Substitutions in a minibinder against a nuclear transport factor 2 family protein

The target was a nuclear transport factor 2 family protein from Actinomycetes.

Target sequence: MNTSYAPYEPALLPDAVTRYLQRSGENPDREAVASAFATDAVVEDAGSTYTGVSEIRDWIAGSSAEYTYTTTHIGQQQIGDAEWIVVGHLEGDFPGGTVDLRFHFTLEGDRIRSLVIAP

Starting binder sequence: SYWARRIAEVEKLPEKEQAEFYGDLYQMLKRELEVEGVEDPELERLFEFAKMQVFIAIHRPKRR

Modelled complex:
Amino acid sequence: MNTSYAPYEPALLPDAVTRYLQRSGENPDREAVASAFATDAVVEDAGSTYTGVSEIRDWIAGSSAEYTYTTTHIGQQQIGDAEWIVVGHLEGDFPGGTVDLRFHFTLEGDRIRSLVIAP
Amino acid sequence: SYWARRIAEVEKLPEKEQAEFYGDLYQMLKRELEVEGVEDPELERLFEFAKMQVFIAIHRPKRR
Repeated sequence: MNTSYAPYEPALLPDAVTRYLQRSGENPDREAVASAFATDAVVEDAGSTYTGVSEIRDWIAGSSAEYTYTTTHIGQQQIGDAEWIVVGHLEGDFPGGTVDLRFHFTLEGDRIRSLVIAP
Repeated sequence: SYWARRIAEVEKLPEKEQAEFYGDLYQMLKRELEVEGVEDPELERLFEFAKMQVFIAIHRPKRR
């Protein structure tokens, strides 16, 4: 770990965050991923914005399969009472072969109100 | 600048070749900045730009 992140320790993350993070696993439960979000949640991913349950469900279901890669979560940081960053290390057949992404969660109650995915 | 002109040339290429350029650039700059400890604000900005281009290539939704 680290310049600024603690080691990845999912037992210390909010349940909603870990429900989202299993999306990158081998057999994700996409309904559990969708249920992690508040009904008025906003996702920003790769320059696109998805607002609300319907758009977020479509976003969860509609990923391109152009590249094959694995994600290993390698770090986390709580940066506010309801704000967390998790770092994912992607490795695969995309150009460059590896990249680290930051998943920035803001929670409302026990659900994700905002998620920004960025490098 | 050199990098602005190089990027303008790359932008004329097919999307897959552009992604390959940015993947290579990202890895080169990661080594220089993170392993060799080079401190250069222009290279830091270029690194973040290349990283963003790799991210976009991986996560771009298919819309066509």

All structures and effects described here were predicted, and none rests on a binding measurement.

Trial 1 applied V54P/I58T to the starting binder, which served as the first baseline (the best design so far). In the binder's third helix, V54 had packed against target F94 and V99, and I58 against Y69, L90 and F94. With both substitutions in place, predicted affinity was essentially unchanged, and the baseline stood. The new residues kept those partners, and the T58 backbone hydrogen-bonded to Y69. Compact side chains apparently sufficed here.

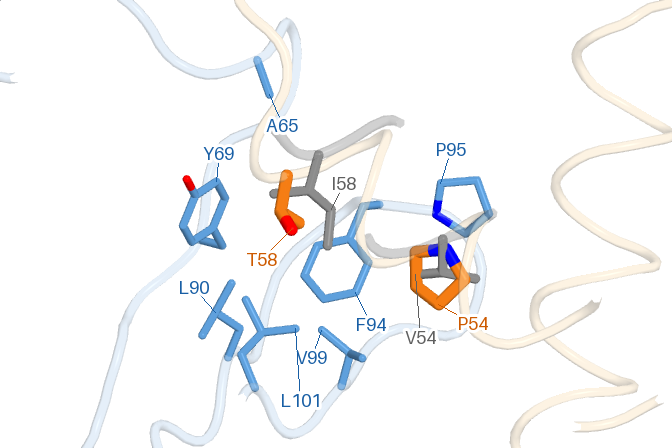
V54P/I58T near target Y69, L90, F94 and V99, with old side chains in gray, new ones in orange and target residues in blue. The close-ups each come from a single predicted structure, whose polar contacts are dashed; the description keeps to bonds found in a majority of the models.

Trial 2 tested F55L in the same helix, where F55 had covered target A46, L101, I117, A118 and P119. The variant was predicted to bind about as well as the baseline and was not kept. L55 lost I117 and P119 but held the rest, suggesting that this largely nonpolar patch did not require a ring.

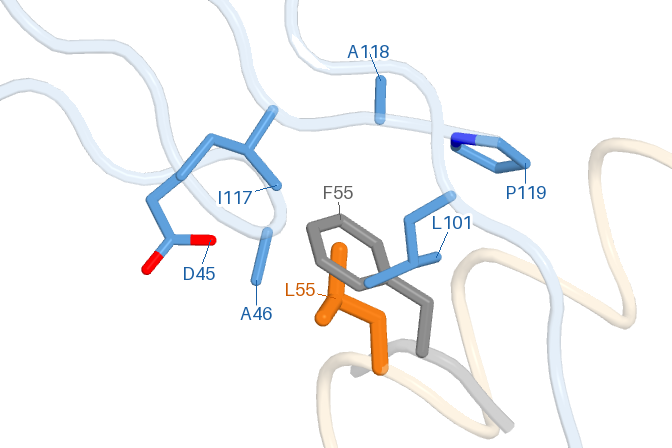
F55L near target A46, L101, I117, A118 and P119.

Trial 3 made K16R in the second helix, where K16 had no steady target contact. Against the baseline, the computed outcome was a draw, so K16 stayed. R16 formed a salt bridge with target E66, possibly offset by lost contacts between binder K51 and target V99 and between binder H59 and target D45.

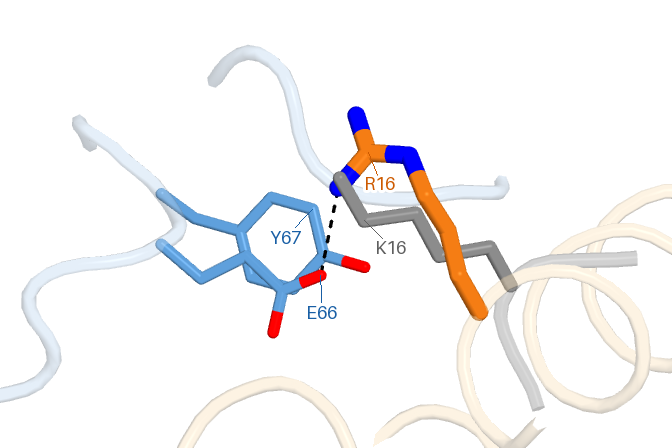
K16R near target E66 and Y67.

Trial 4 introduced H59R in the third helix. H59 had hydrogen-bonded to target D45 and rested against D45 and A46. After the substitution, the binder showed a gain in predicted affinity and became the baseline. R59 formed a salt bridge with D45 and a hydrogen bond to target Y69. A long, positively charged side chain probably complemented the aspartate better than the mostly neutral histidine.

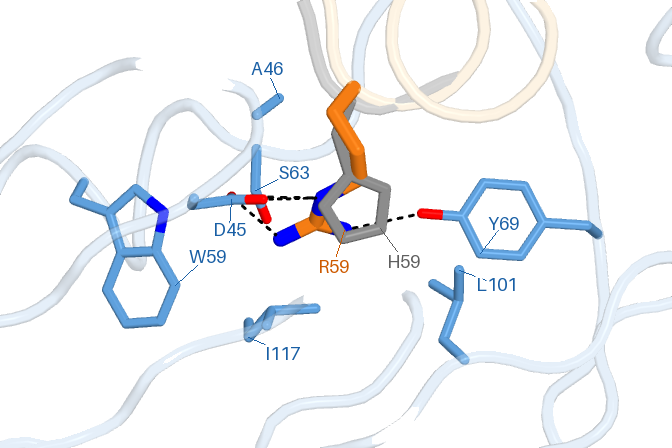
H59R near target D45, A46 and Y69.

Trial 5 tested R59E, replacing the arginine that linked target D45, A46 and Y69. According to the model, this probably impaired recognition, and it was dropped. E59 placed a negative charge beside D45 and lacked the bond to Y69, so attraction had likely turned to repulsion.

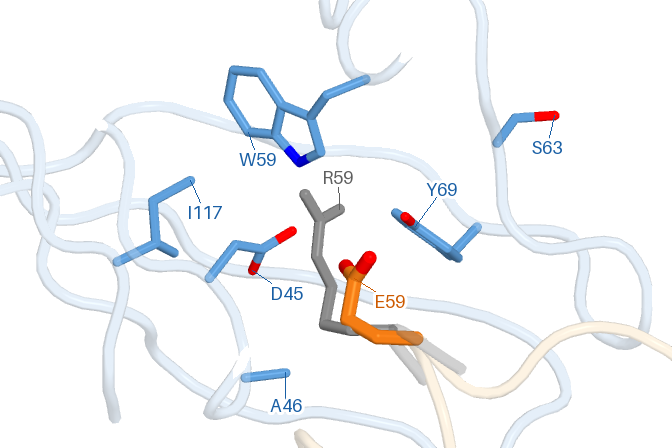
R59E near target D45, A46 and Y69.

Trial 6 replaced the same D45-bound arginine through R59W. With tryptophan there, predicted affinity was far lower, and R59 stayed. The ring lay against target Y69, L90 and L101, while binder I58 lost L90. Nonpolar bulk apparently could not replace the salt bridge and may have displaced its neighbor.

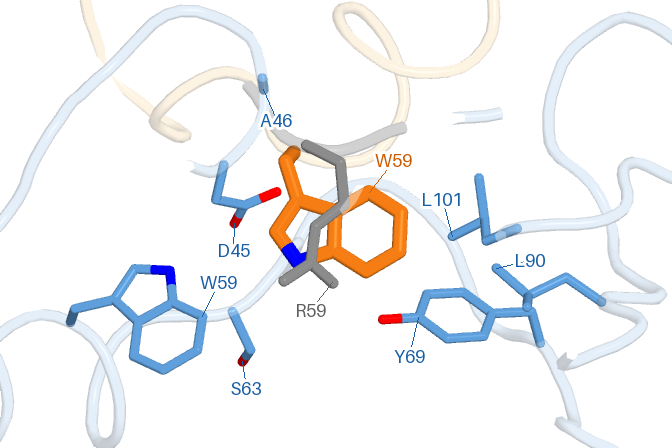
R59W near target D45, Y69, L90 and L101.

Trial 7 made K51E in the third helix, where K51 had lain against target V99 and P119. This variant was predicted to bind better and became the baseline. E51 retained only P119, while binder Y26 gained a hydrogen bond to the backbone of target T98. The glutamate had no charged partner, so any benefit may have been indirect.

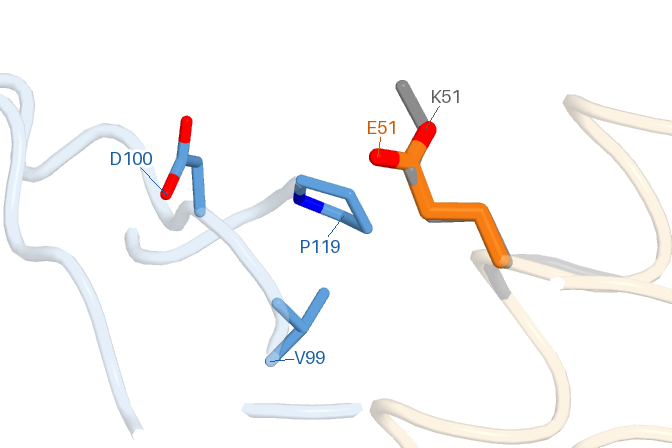
K51E near target V99, D100 and P119.

Trial 8 combined F55Y/I56L. F55 had occupied the patch around target L101 and I117, while I56 had only grazed A46. The computed outcome was a gain over the baseline, and both substitutions were carried forward. Y55 preserved the packing and added hydrogen bonds to target D45 and the backbones of A46 and I117, while L56 settled against A46. Either substitution could have been responsible.

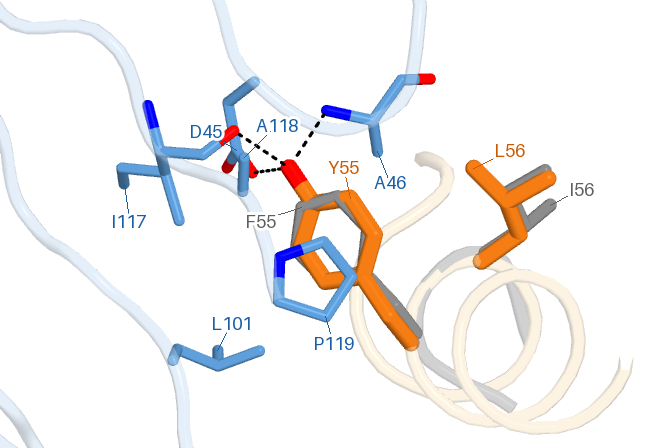
F55Y/I56L near target D45, A46, L101 and I117.

Trial 9 tested Y55L, removing the ring and hydroxyl that had engaged that patch and target D45. The binder showed parity with the baseline in predicted affinity, and Y55 stayed. L55 touched A46, L101 and P119 without hydrogen bonding, which suggested that the tyrosine's polar contacts were dispensable.

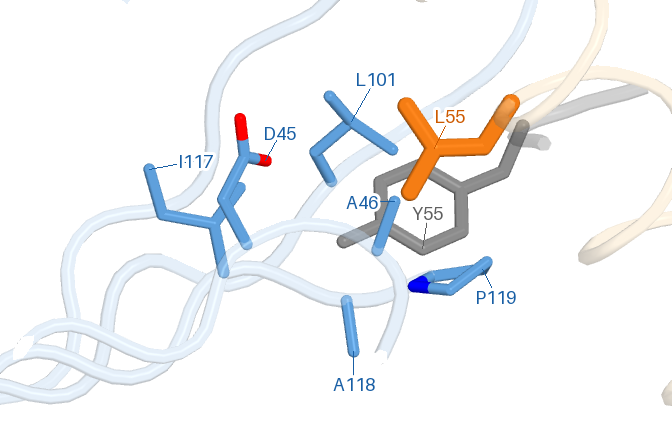
Y55L near target A46, L101 and P119.

Trial 10 replaced the same packed, hydrogen-bonded tyrosine through Y55M. In the model, recognition probably remained intact, and the baseline stood. M55 reproduced the tyrosine's packing without its hydrogen bonds, again implying that nonpolar coverage mattered more than a particular side chain.

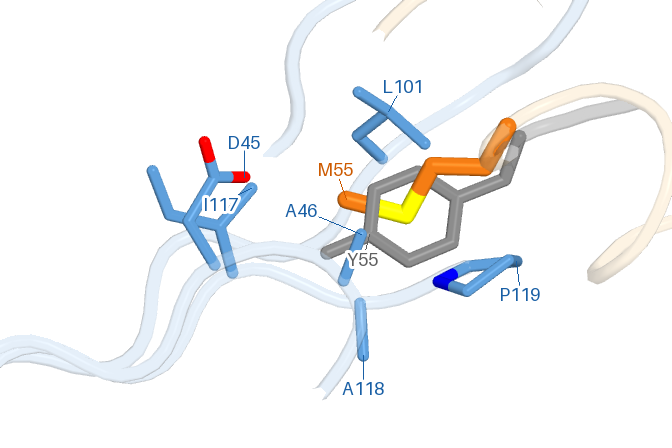
Y55M near target A46, L101, I117, A118 and P119.

Trial 11 made V54F, where the binder's valine had sat against target F94 and V99. Once phenylalanine was present, predicted affinity fell sharply, and the variant was discarded. The binder could not be placed reliably, so no new contacts could be assigned. Since the compact proline had been tolerated, the ring was plausibly too large.

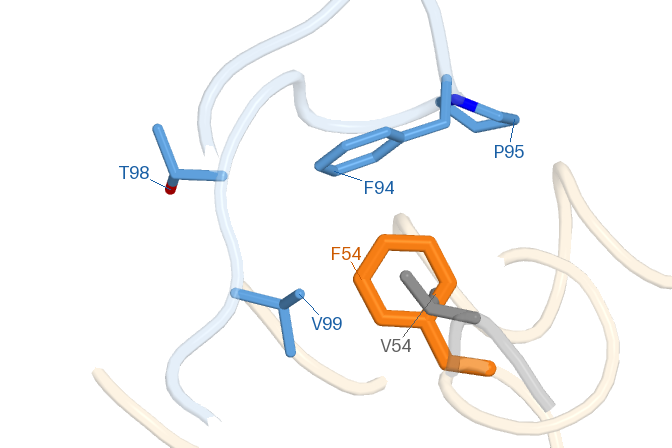
V54F near target F94, P95 and V99.

Trial 12 combined G23H/Y26W in the second helix. G23 had skimmed target P95 and G96, while Y26 had touched G96 and hydrogen-bonded to the T98 backbone. The variant was predicted to bind far worse and was dropped. H23 pressed against P95 and G96, W26 merely brushed V99, and the hydrogen bonds from binder positions 26, 27 and 30 to target G96 and T98 disappeared. Either larger residue might have pushed the helix off this loop.

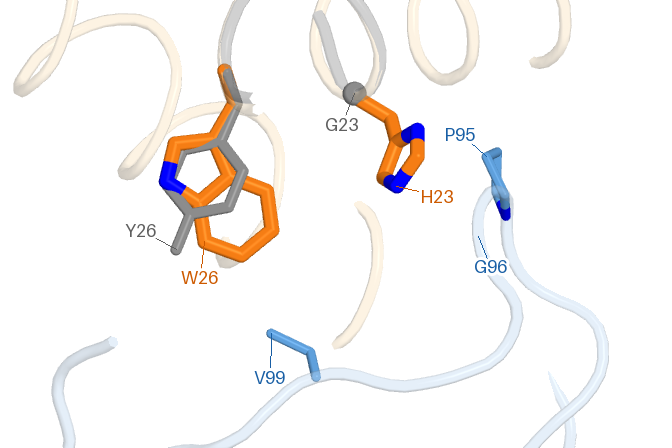
G23H/Y26W near target P95, G96 and V99, with the old binder laid onto the new pose.

Trial 13 combined M52F/Y55W. M52 had rested on target P119, and Y55 had bonded to D45, A46 and I117. The computed outcome was a large loss, and neither substitution was kept. F52 scarcely reached P119, W55 packed without hydrogen bonds, and binder V54 lost target V99. Because leucine and methionine had managed without those bonds, excess bulk at one or both positions was the likelier cause.

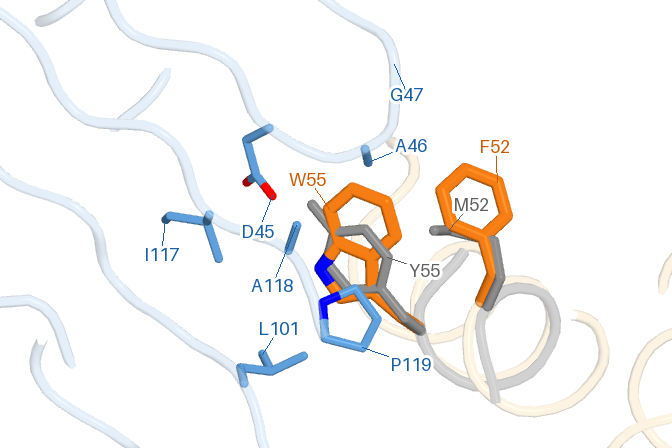
M52F/Y55W near target D45, A46, L101 and P119.

Trial 14 tested Q27K in the second helix, where Q27 had touched target G96 and hydrogen-bonded to its backbone. Predicted affinity afterward was on a par with the baseline, which was retained. K27 kept the contact without the hydrogen bond, suggesting that this bond contributed little.

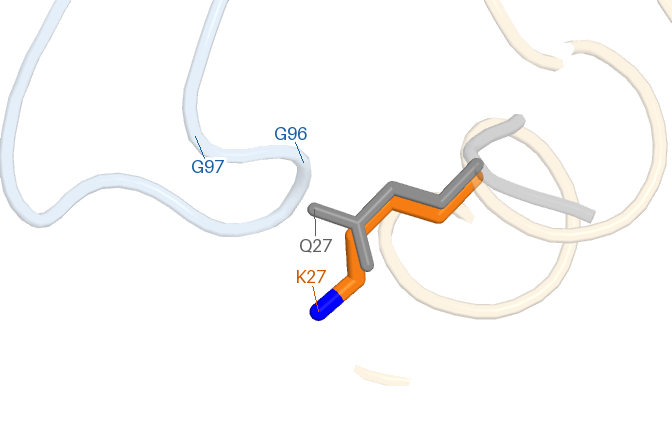
Q27K near target G96 and G97.

Trial 15 combined G23A/R59K. G23 had lightly touched target P95 and G96, and R59 had engaged D45, Y69 and L101. By the model's account, the pair probably impaired recognition severely, and it was dropped. K59 kept the D45 salt bridge but lost Y69 and L101. A23 met P95, and binder Y26 and K30 lost their hydrogen bonds to target T98. This trial alone could not separate the two effects.

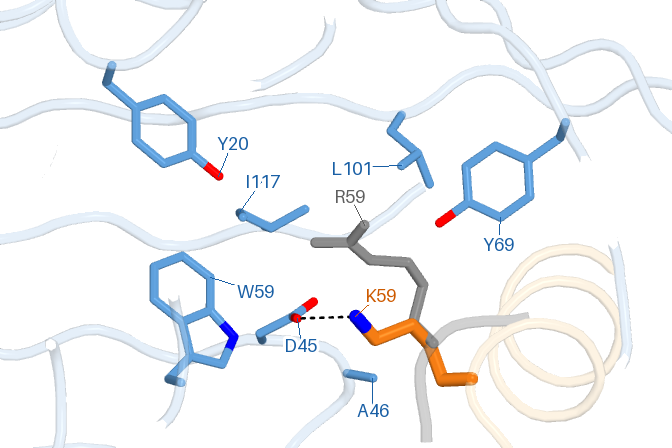
R59K near target D45, A46, Y69 and L101.

Trial 16 made G23A alone, at the glycine facing target P95 and G96. With alanine there, predicted affinity was far lower, and G23 stayed. A23 again met P95, and the same bonds to T98 vanished. Even a methyl group seemed to hold the helix away from the loop. This could also account for the losses in trials 12 and 15, leaving Y26W and R59K unresolved.

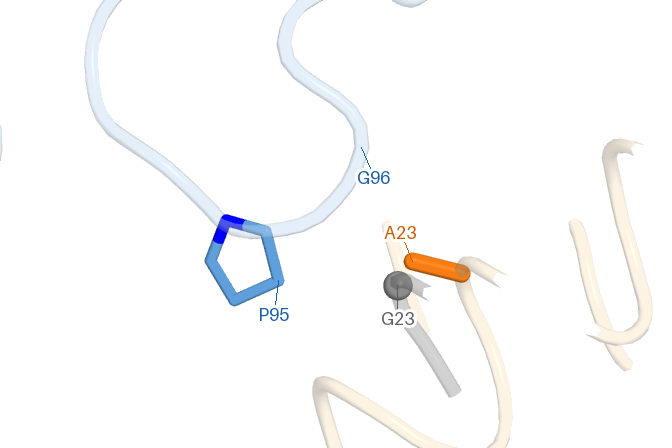
G23A near target P95 and G96.

Trial 17 combined K16Y/I58M. In this baseline, K16 had formed a salt bridge with target E66, and I58 had packed against Y69, L90 and F94. The variant was predicted to bind far worse and was discarded. Y16 found no steady partner, M58 kept the isoleucine's partners, and binder V54 lost target V99. The missing salt bridge or the longer, unbranched methionine could have been responsible.

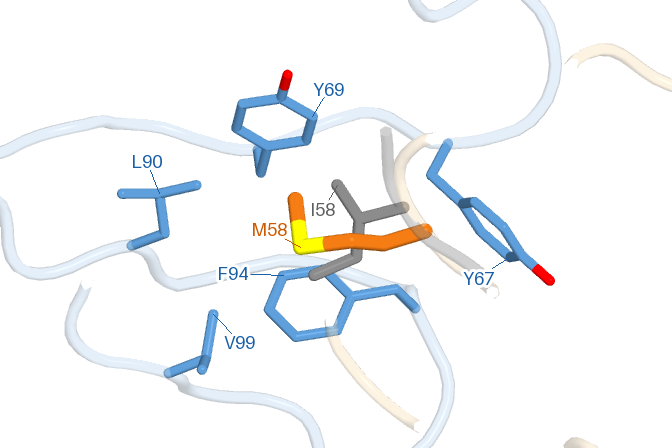
I58M near target Y69, L90 and F94.

Trial 18 combined A57D/I58V in the third helix. A57 had grazed target Y67, and I58 had contacted Y69, L90 and F94. The computed outcome was a gain, and the variant became the baseline. D57 packed against Y67 and hydrogen-bonded to it, despite lying near the like-charged target E66. V58 kept Y69 and F94 but released L90. The new bond or the smaller side chain may have helped, but neither substitution was tested alone.

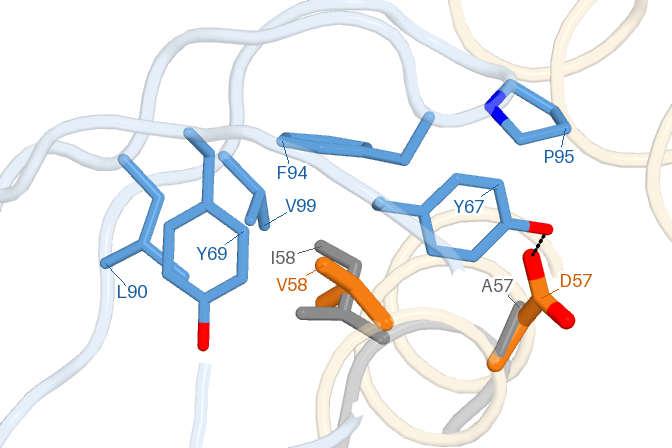
A57D/I58V near target Y67, Y69, L90 and F94.

The best design carried K51E/F55Y/I56L/A57D/I58V/H59R. It was predicted to bind far better than the starting binder, with a confidently modelled interface.

Final binder sequence: SYWARRIAEVEKLPEKEQAEFYGDLYQMLKRELEVEGVEDPELERLFEFAEMQVYLDVRRPKRR

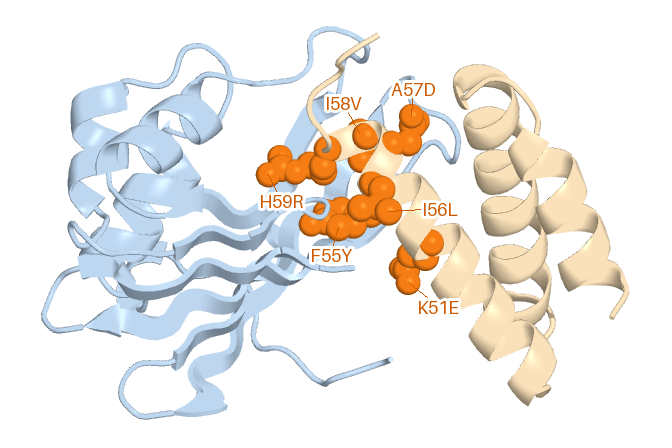
The final complex, with the target in pale blue, the binder in pale orange and side chains that differ from the start as orange spheres.

Overall, the predictions favored close approach by the binder's second helix, with glycine at position 23 facing target P95 and G96, and binder Y26 and K30 hydrogen-bonding to target T98. In the third helix, they favored arginine at 59 against target D45, a compact residue at 54 against target F94 and V99, and tyrosine, phenylalanine, leucine or methionine at 55 over target A46 and L101. Glutamate was preferred to lysine at 51. L56 beside target A46, D57 beside Y67 and V58 against Y69 and F94 were supported only in paired substitutions. The predictions argued against enlarging binder G23, phenylalanine at 54, and glutamate or tryptophan at 59, as well as the pairs M52F/Y55W and K16Y/I58M.